Scientist: The target is 3-hexulose-6-phosphate synthase from Bacillales: MILQLALDRLERDQCFDLLEQTNRQIDWIEVGTGVIKEYGMAIVREIRQKYPHHRIVADMKTCDAGEHEAKQAFEAGADVVTVMAFAADATITAMLDVAKQYEKEVMVDLLQVTDHRRVSELKQLGVTLVSLHIGKDMQQEAGLTVSAFDLVKNAGLTVSVAGGINASTLPAVVTQAPDIVIVGSAITGADSPVEESRKLKGMLT

The starting design is a 68-residue minibinder: MSRRARRSRDLAEADARFPRVVRRHYRYIKRYFREQGESEAAFEEAFAQYYAMMKRRHRAERRRIRAR

Here is the predicted structure of the unmutated complex.
């Protein structure tokens, strides 16, 4: 399983300090929406330059102007750009076309999606990679965590999962065999980000 | 190292890693279900589904390595 570090609601220097500590343990670097809003594509370019071998996710959460936002993220060096599942089909399709041209990927964010029909529609558009969100209350109970995955169960998609994941709740997430596990504050707010990232990666491999 | 030698090493490593990861996850998942008060049947069903997905992923990884 892939470990993706989400860098969000952090200052620039904190992002680079955390990456210096964690880069050997994590597989994917996510530049979070709040970090992108604060520092723009400049921080994405800088991370690409410092970490040429990591996959970089630009968590754009695109709702509109998909061709433009996808191009600007990929030109900055991102490998993956995010779009909201509620965006227009034409927006998502335009981003998939740009991703094909750049040999990059689009991750569709399933936030607020509860209907399997939307997942089926996304597959028909050519979507292969999605982000699932689980709530903290769901993570406290194994059955609730398992039921959150019903949206994407047997859909044949590459599944990333996020939502306040930590070492105590990760076992329930692992039962669903996600492709990518996204961790933010559990690493970025840890007493030792290097040891926490090592622990979480060890639980995934 | 030759391309063929790298493929053989990568296959051997993937084949060694798969059962190790599954055994580690078996322990973590079983412990978590026990701590949540879940039945043994609920654990066995969840783990069977997990194992089926992990087997498919391992077969796909082997195909990718063989295609290198």
């Amino acid at each position: 399983m892939i470990l993706q570090l989400a860098l969000d609601r952090l200052e620039r220097d904190q992002c680079f300090d955390l990456l210096e500590q964690t880069n050997r343990q994590i597989d994917w670097i996510e530049v979070g929406t709040g970090v992108i809003k604060e520092y723009g594509m400049a921080i994405v370019r800088e991370i690409r330059q410092k970490y040429p071998h990591h996959r970089i996710v630009a968590d754009m959460k695109t709702c509109d102007a998909g061709e433009h936002e996808a191009k600007q993220a990929f030109e900055a060096g991102a490998d993956v750009v995010t779009v909201m599942a509620f965006a227009a089909d034409a927006t998502i399709t335009a981003m998939l076309d740009v991703a094909k041209q750049y040999e990059k990927e689009v991750m569709v964010d399933l936030l607020q999606v509860t209907d399997h029909r939307r997942v089926s529609e996304l597959k028909q558009l050519g979507v292969t990679l999605v982000s699932l969100h689980i709530g903290k209350d769901m993570q406290q109970e194994a059955g609730l965590t398992v039921s959150a995955f019903d949206l994407v169960k047997n859909a044949g998609l590459t599944v990333s999962v996020a939502g306040g994941i930590n070492a105590s709740t990760l076992p329930a997430v692992v039962t669903q065999a996600p492709d990518i596990v996204i961790v933010g504050s559990a690493i970025t707010g840890a007493d030792s980000p290097v040891e926490e990232s090592r622990k979480l990666k060890g639980m995934l491999t | 190292m030759s391309r063929r030698a790298r493929r053989s090493r990568d296959l051997a490593e993937a084949d060694a890693r798969f059962p190790r990861v599954v055994r580690r996850h078996y322990r973590y998942i079983k412990r978590y279900f026990r701590e949540q008060g879940e039945s043994e049947a609920a654990f066995e069903e969840a783990f069977a589904q997990y194992y089926a997905m992990m087997k498919r992923r391992h077969r796909a990884e082997r195909r990718r390595i063989r295609a290198r």

Where do they meet?

Colleague: Mostly at target residues P171 to D179 and G202 to T205, plus M1 and A142. The binder's first helix presents V21, R24, H25, Y28, I29, Y32 and F33, and its second Y50, M53, M54 and R57. All structures and binding effects here are computed, not measured. Each mutant is made from, and compared with, the best design so far, called the template.

Scientist: Binder R57 forms a salt bridge with target D179 and hydrogen bonds to the backbone of A177 and P178. What does R57F do?

Colleague: Computed binding goes down, and the mutant cannot be placed reliably. Phenylalanine has neither a charge nor a side-chain hydrogen-bond donor, which probably explains the loss.

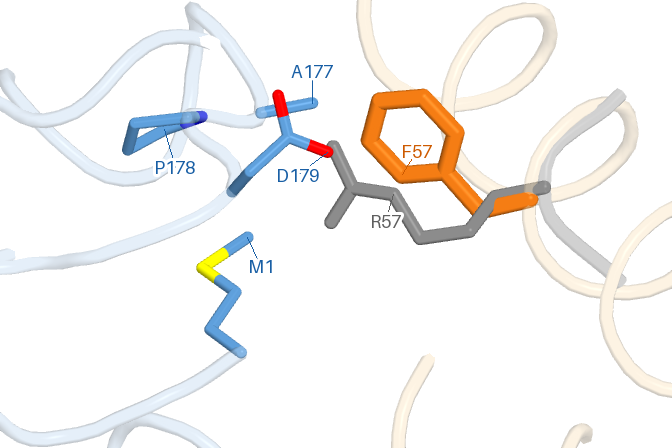
R57F overlaid on the template's pose, with the old side chain gray, the new one orange, and target A177, P178 and D179 blue. The close-ups each come from a single predicted structure, whose polar contacts are dashed; only those that persist from model to model count as bonds in the text.

Scientist: In the binder's first helix, I29 rests against target T175. What about I29K?

Colleague: That is expected to be a much weaker binder, with no dependable pose. Lysine likely puts a charge where a branched, nonpolar side chain fits.

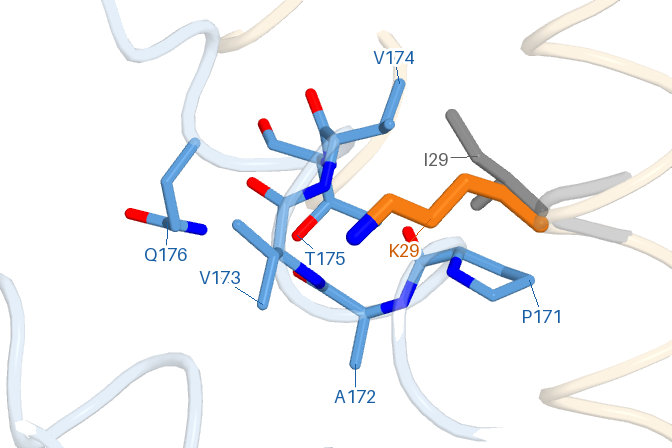
I29K on the template's pose, beside target residues P171 to Q176.

Scientist: Binder M53 touches target Q176 and A177, and M54 also meets A177. Suppose we combine M53Q and M54A?

Colleague: The pair is predicted to destabilize the complex, leaving its arrangement uncertain. Nonpolar cover over target A177 may be lost, but neither change can be blamed alone.

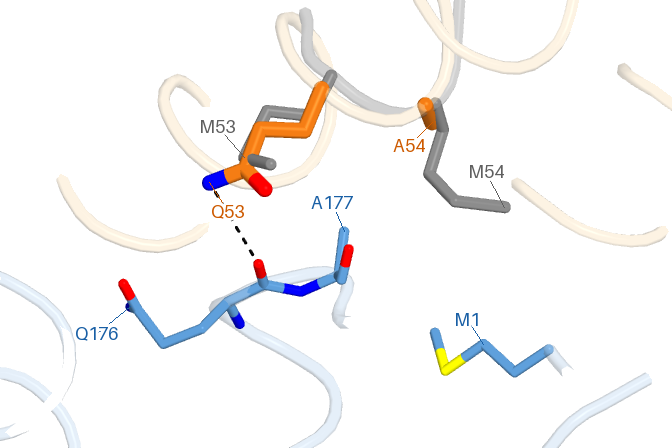
M53Q and M54A with target M1, Q176 and A177.

Scientist: Back to binder R57, with its salt bridge and backbone bonds. How does R57K fare?

Colleague: Computed binding rises sharply, and this becomes the template. Lysine keeps the bridge to target D179 and the bond to A177, but loses the bond to P178. A slimmer cation may fit more easily, though the contacts don't explain so large a gain.

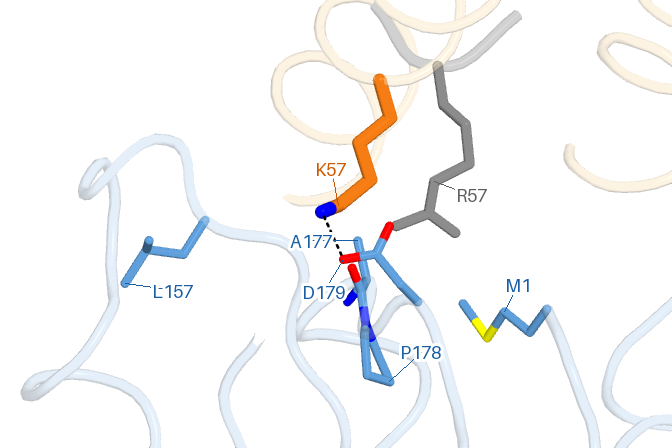
R57K with target L157, A177, P178 and D179.

Scientist: In this template, binder F33 only grazes target T175. What happens with F33V?

Colleague: The modelled interface deteriorates. Valine makes no lasting target contact, while binder Y32 gains target T175 and binder I29 loses target V174. Perhaps the ring helps position its neighbours.

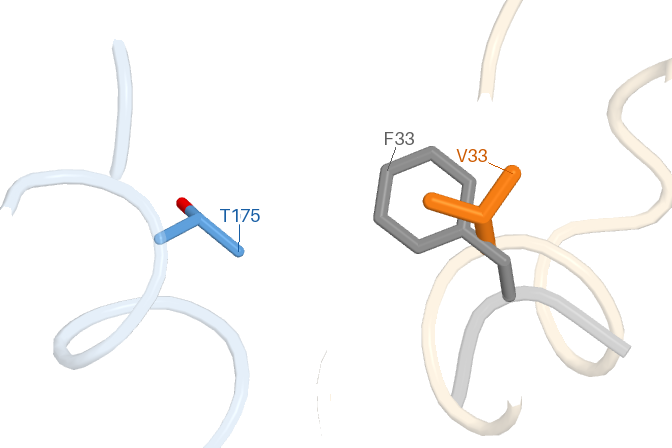
F33V beside target T175.

Scientist: Binder R24 hydrogen bonds to the target backbone at G202 and T205. Its neighbour H25 does so at M203 and L204, and touches target M1 and V174. What of R24F with H25M?

Colleague: Together they are predicted to destabilize the complex severely, and no clear binding mode emerges. Losing side-chain hydrogen bonds to the target's C-terminal end is a plausible cause, though the two effects can't be separated.

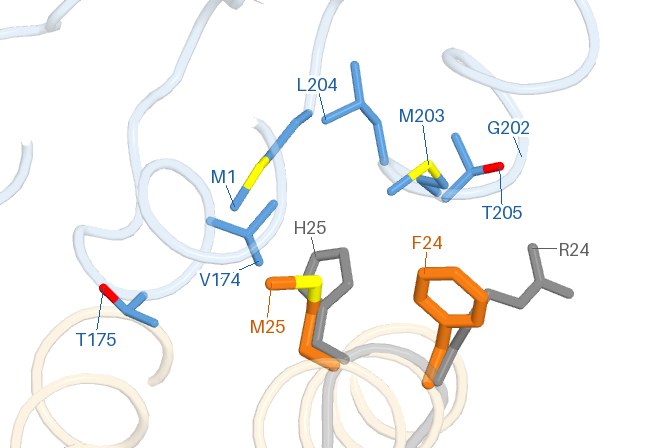
R24F and H25M on the template's pose, with target M1, V174 and G202 to T205.

Scientist: Binder V21 lies against target T205, and binder Y28 against target M203. And V21I with Y28T?

Colleague: The modelled interface improves, so both are carried forward. T28 touches target P171 and M203 and hydrogen bonds to the M203 backbone, a bond binder H25 gives up while gaining packing against target L204. Binder I21 just brushes target M1 and L204. Threonine's contacts may help, but either change could be responsible.

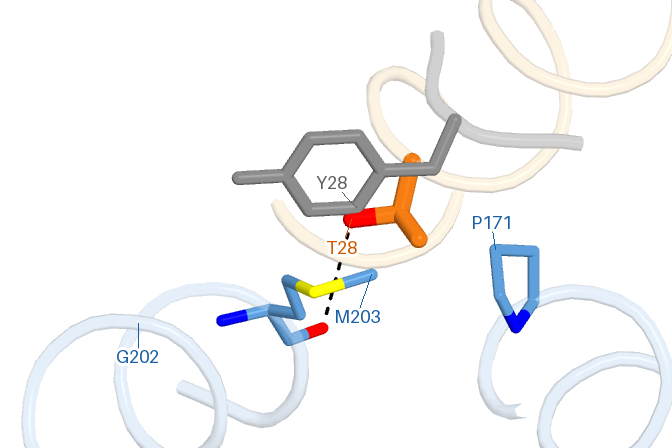
Y28T with target P171, G202 and M203.

Scientist: Binder R24 still bonds to target G202 and T205, and leans on M203 and T205. What does R24Y give?

Colleague: A large drop in computed binding. Tyrosine touches all three residues but makes neither hydrogen bond. Binder H25 also loses its packing with target L204, as does binder Y50 with target V174. Contact alone apparently cannot replace arginine's backbone bonds.

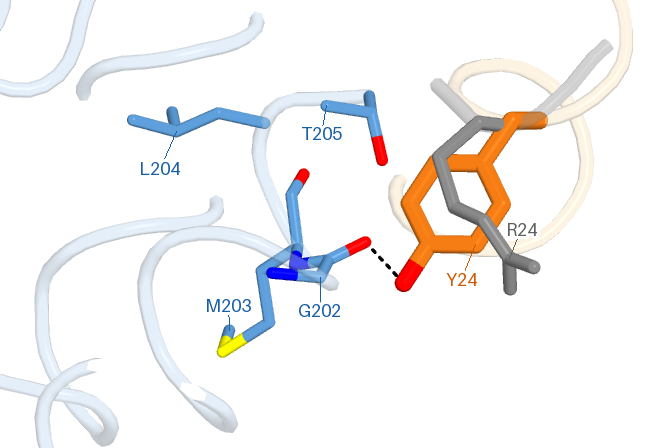
R24Y with target residues G202 to T205.

Scientist: Binder F33 remains at the fringe of target T175. How about F33L?

Colleague: It is expected to be a weaker binder. Like valine, leucine finds no consistent target partner. The direct contacts don't explain the preference for phenylalanine.

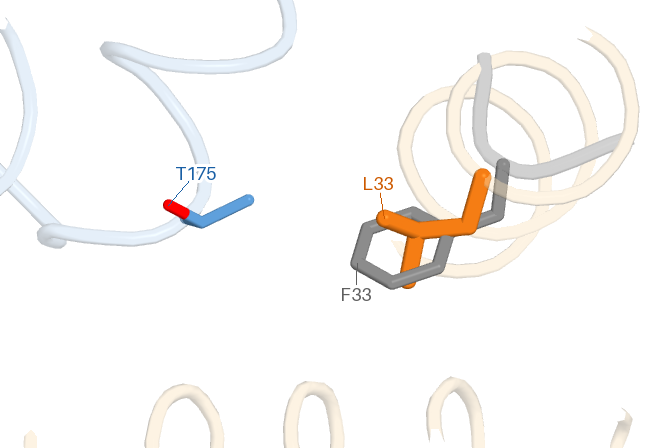
F33L next to target T175.

Scientist: Binder K57 pairs with target D179 and bonds to the A177 backbone. What follows from K57N?

Colleague: Computed binding falls steeply, and the binder's placement becomes uncertain. Asparagine can hydrogen bond, but it is short and neutral. Taken with the phenylalanine mutant, this suggests the position needs reach and positive charge.

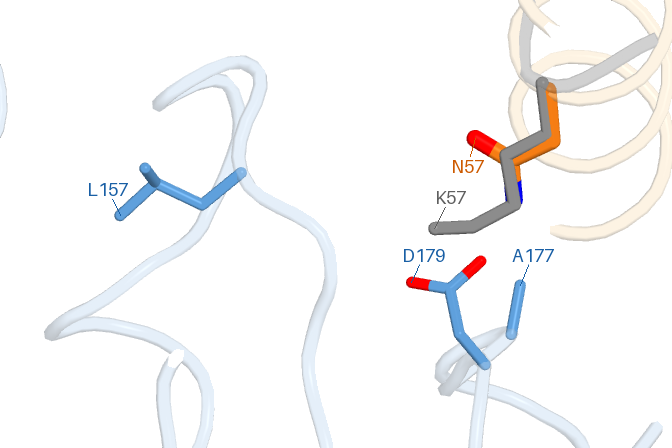
K57N on the template's pose, with target L157, A177 and D179.

Scientist: One turn away, binder M53 covers target Q176 and A177. What about M53N?

Colleague: The modelled interface deteriorates badly. Asparagine hardly reaches either residue, although binder H25 regains its bond to target M203. A long, nonpolar side chain seems preferable, consistent with the double mutant containing M53Q.

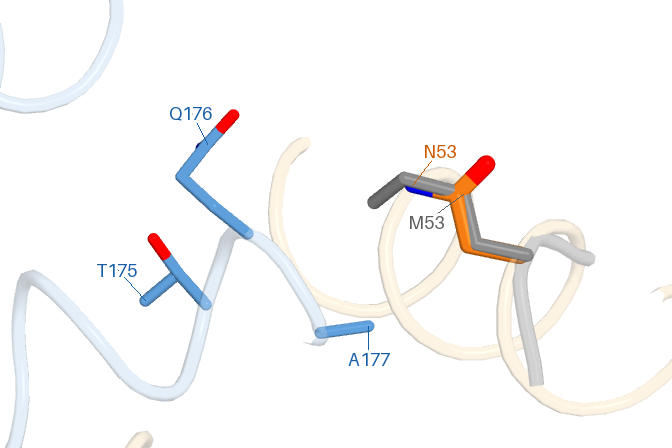
M53N with target T175, Q176 and A177.

Scientist: Binder H25 sits among target M1, V174 and L204, bonding to the L204 backbone. How does H25Y do?

Colleague: It is expected to be a far weaker binder, with no trustworthy pose. The larger ring may crowd this spot and be unable to reproduce histidine's hydrogen bond.

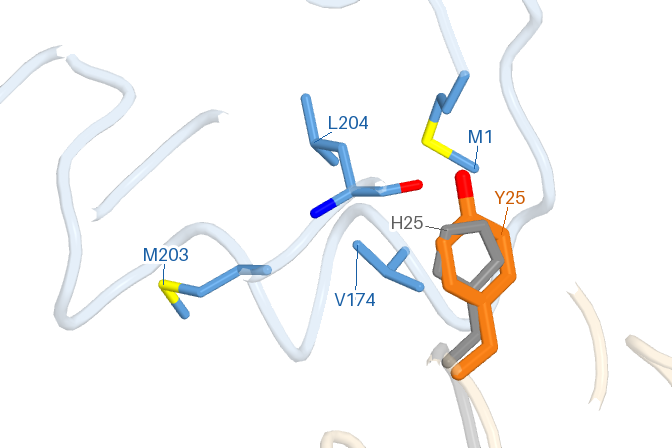
H25Y on the template's pose, with target M1, V174, M203 and L204.

Scientist: On the binder's second helix, Y50 lies across target V174, T175 and A177. And Y50R?

Colleague: That is predicted to destabilize the complex greatly, and the new contacts can't be assigned. A flexible, charged side chain is probably a poor substitute for a broad ring on this largely nonpolar patch.

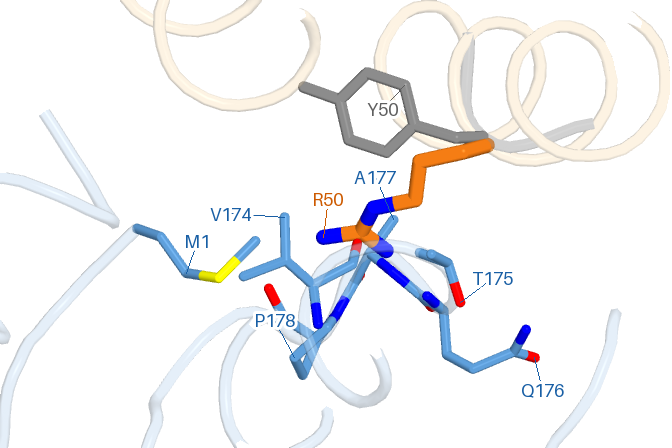
Y50R on the template's pose, with target M1 and V174 to P178.

Scientist: Binder T28 touches target P171 and M203 and bonds to the M203 backbone. What does T28M do?

Colleague: Computed binding goes up, making this the template. Methionine loses the hydrogen bond but keeps both packing partners and adds target V174. Binder H25 shifts its bond from target L204 to M203 and stops packing against L204, while binder I29 loses target V174. A flexible, nonpolar chain likely fills this hydrophobic patch better.

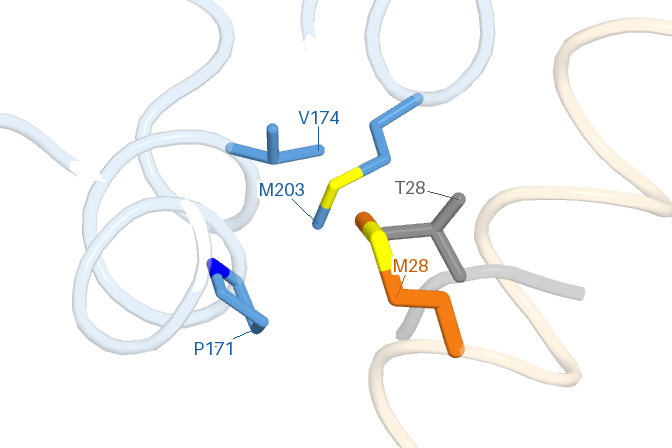
T28M with target P171, V174 and M203.

Scientist: Binder Y32 contacts target A142, P171 and A172, while binder K57 holds target A177 and D179. What if Y32F and K57N come together?

Colleague: The mutant is expected to be a much weaker binder, and its position is unresolved. K57N was already very costly alone and could account for this, so the value of Y32's hydroxyl remains unknown.

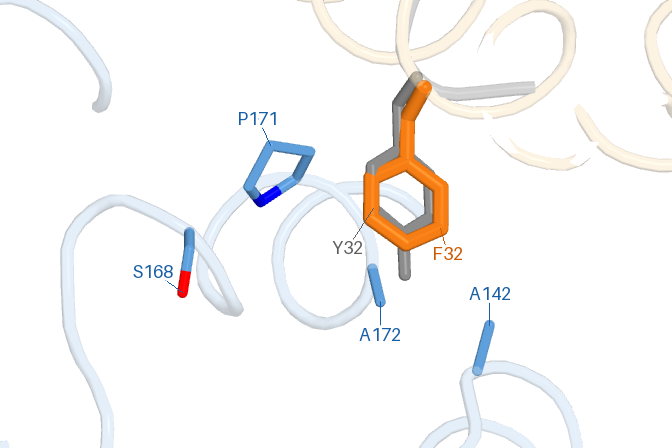
Y32F on the template's pose, with target A142, S168, P171 and A172.

Scientist: Binder H25 now bonds to the backbone of target M203 and touches M1 and V174. What about H25F?

Colleague: Computed binding drops a long way, with no well-defined pose. Phenylalanine's ring cannot make that bond. As with tyrosine, aromatic character seems insufficient without histidine's compact shape and ring nitrogens.

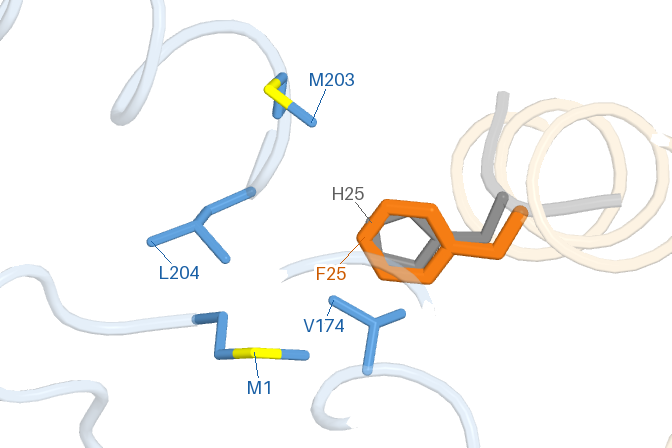
H25F on the template's pose, with target M1, V174, M203 and L204.

Scientist: Which design comes out best overall?

Colleague: The one carrying V21I, Y28M and R57K relative to the start: MSRRARRSRDLAEADARFPRIVRRHYRMIKRYFREQGESEAAFEEAFAQYYAMMKRKHRAERRRIRAR

It is expected to be a much stronger binder than the starting design, and its interface is predicted with confidence.

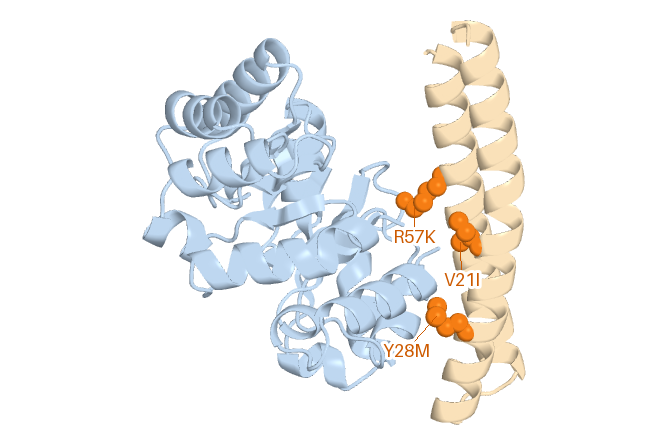
The whole final complex, with the target pale blue, the binder pale orange, and side chains that differ from the start as orange spheres.

Scientist: So what does this target want from a binder?

Colleague: The predictions favor nonpolar packing held between two polar anchors. At one, binder R24 and H25 hydrogen bond to the target's C-terminal backbone. At the other, a positive side chain at binder position 57, preferably lysine, reaches target D179 and the A177 backbone.

Between them, they favor binder M28 against target P171, V174 and M203, binder I29 and Y50 around target T175, and binder M53 over target Q176 and A177. Phenylalanine is preferred to valine or leucine at binder position 33, despite little direct contact. Binder I21, Y32 and M54 also touch the target, but their separate contributions are untested.

The predictions argue against phenylalanine or tyrosine in place of the binder's anchors, a neutral residue at 57, positive charge at 29 or 50, and a short polar side chain at 53.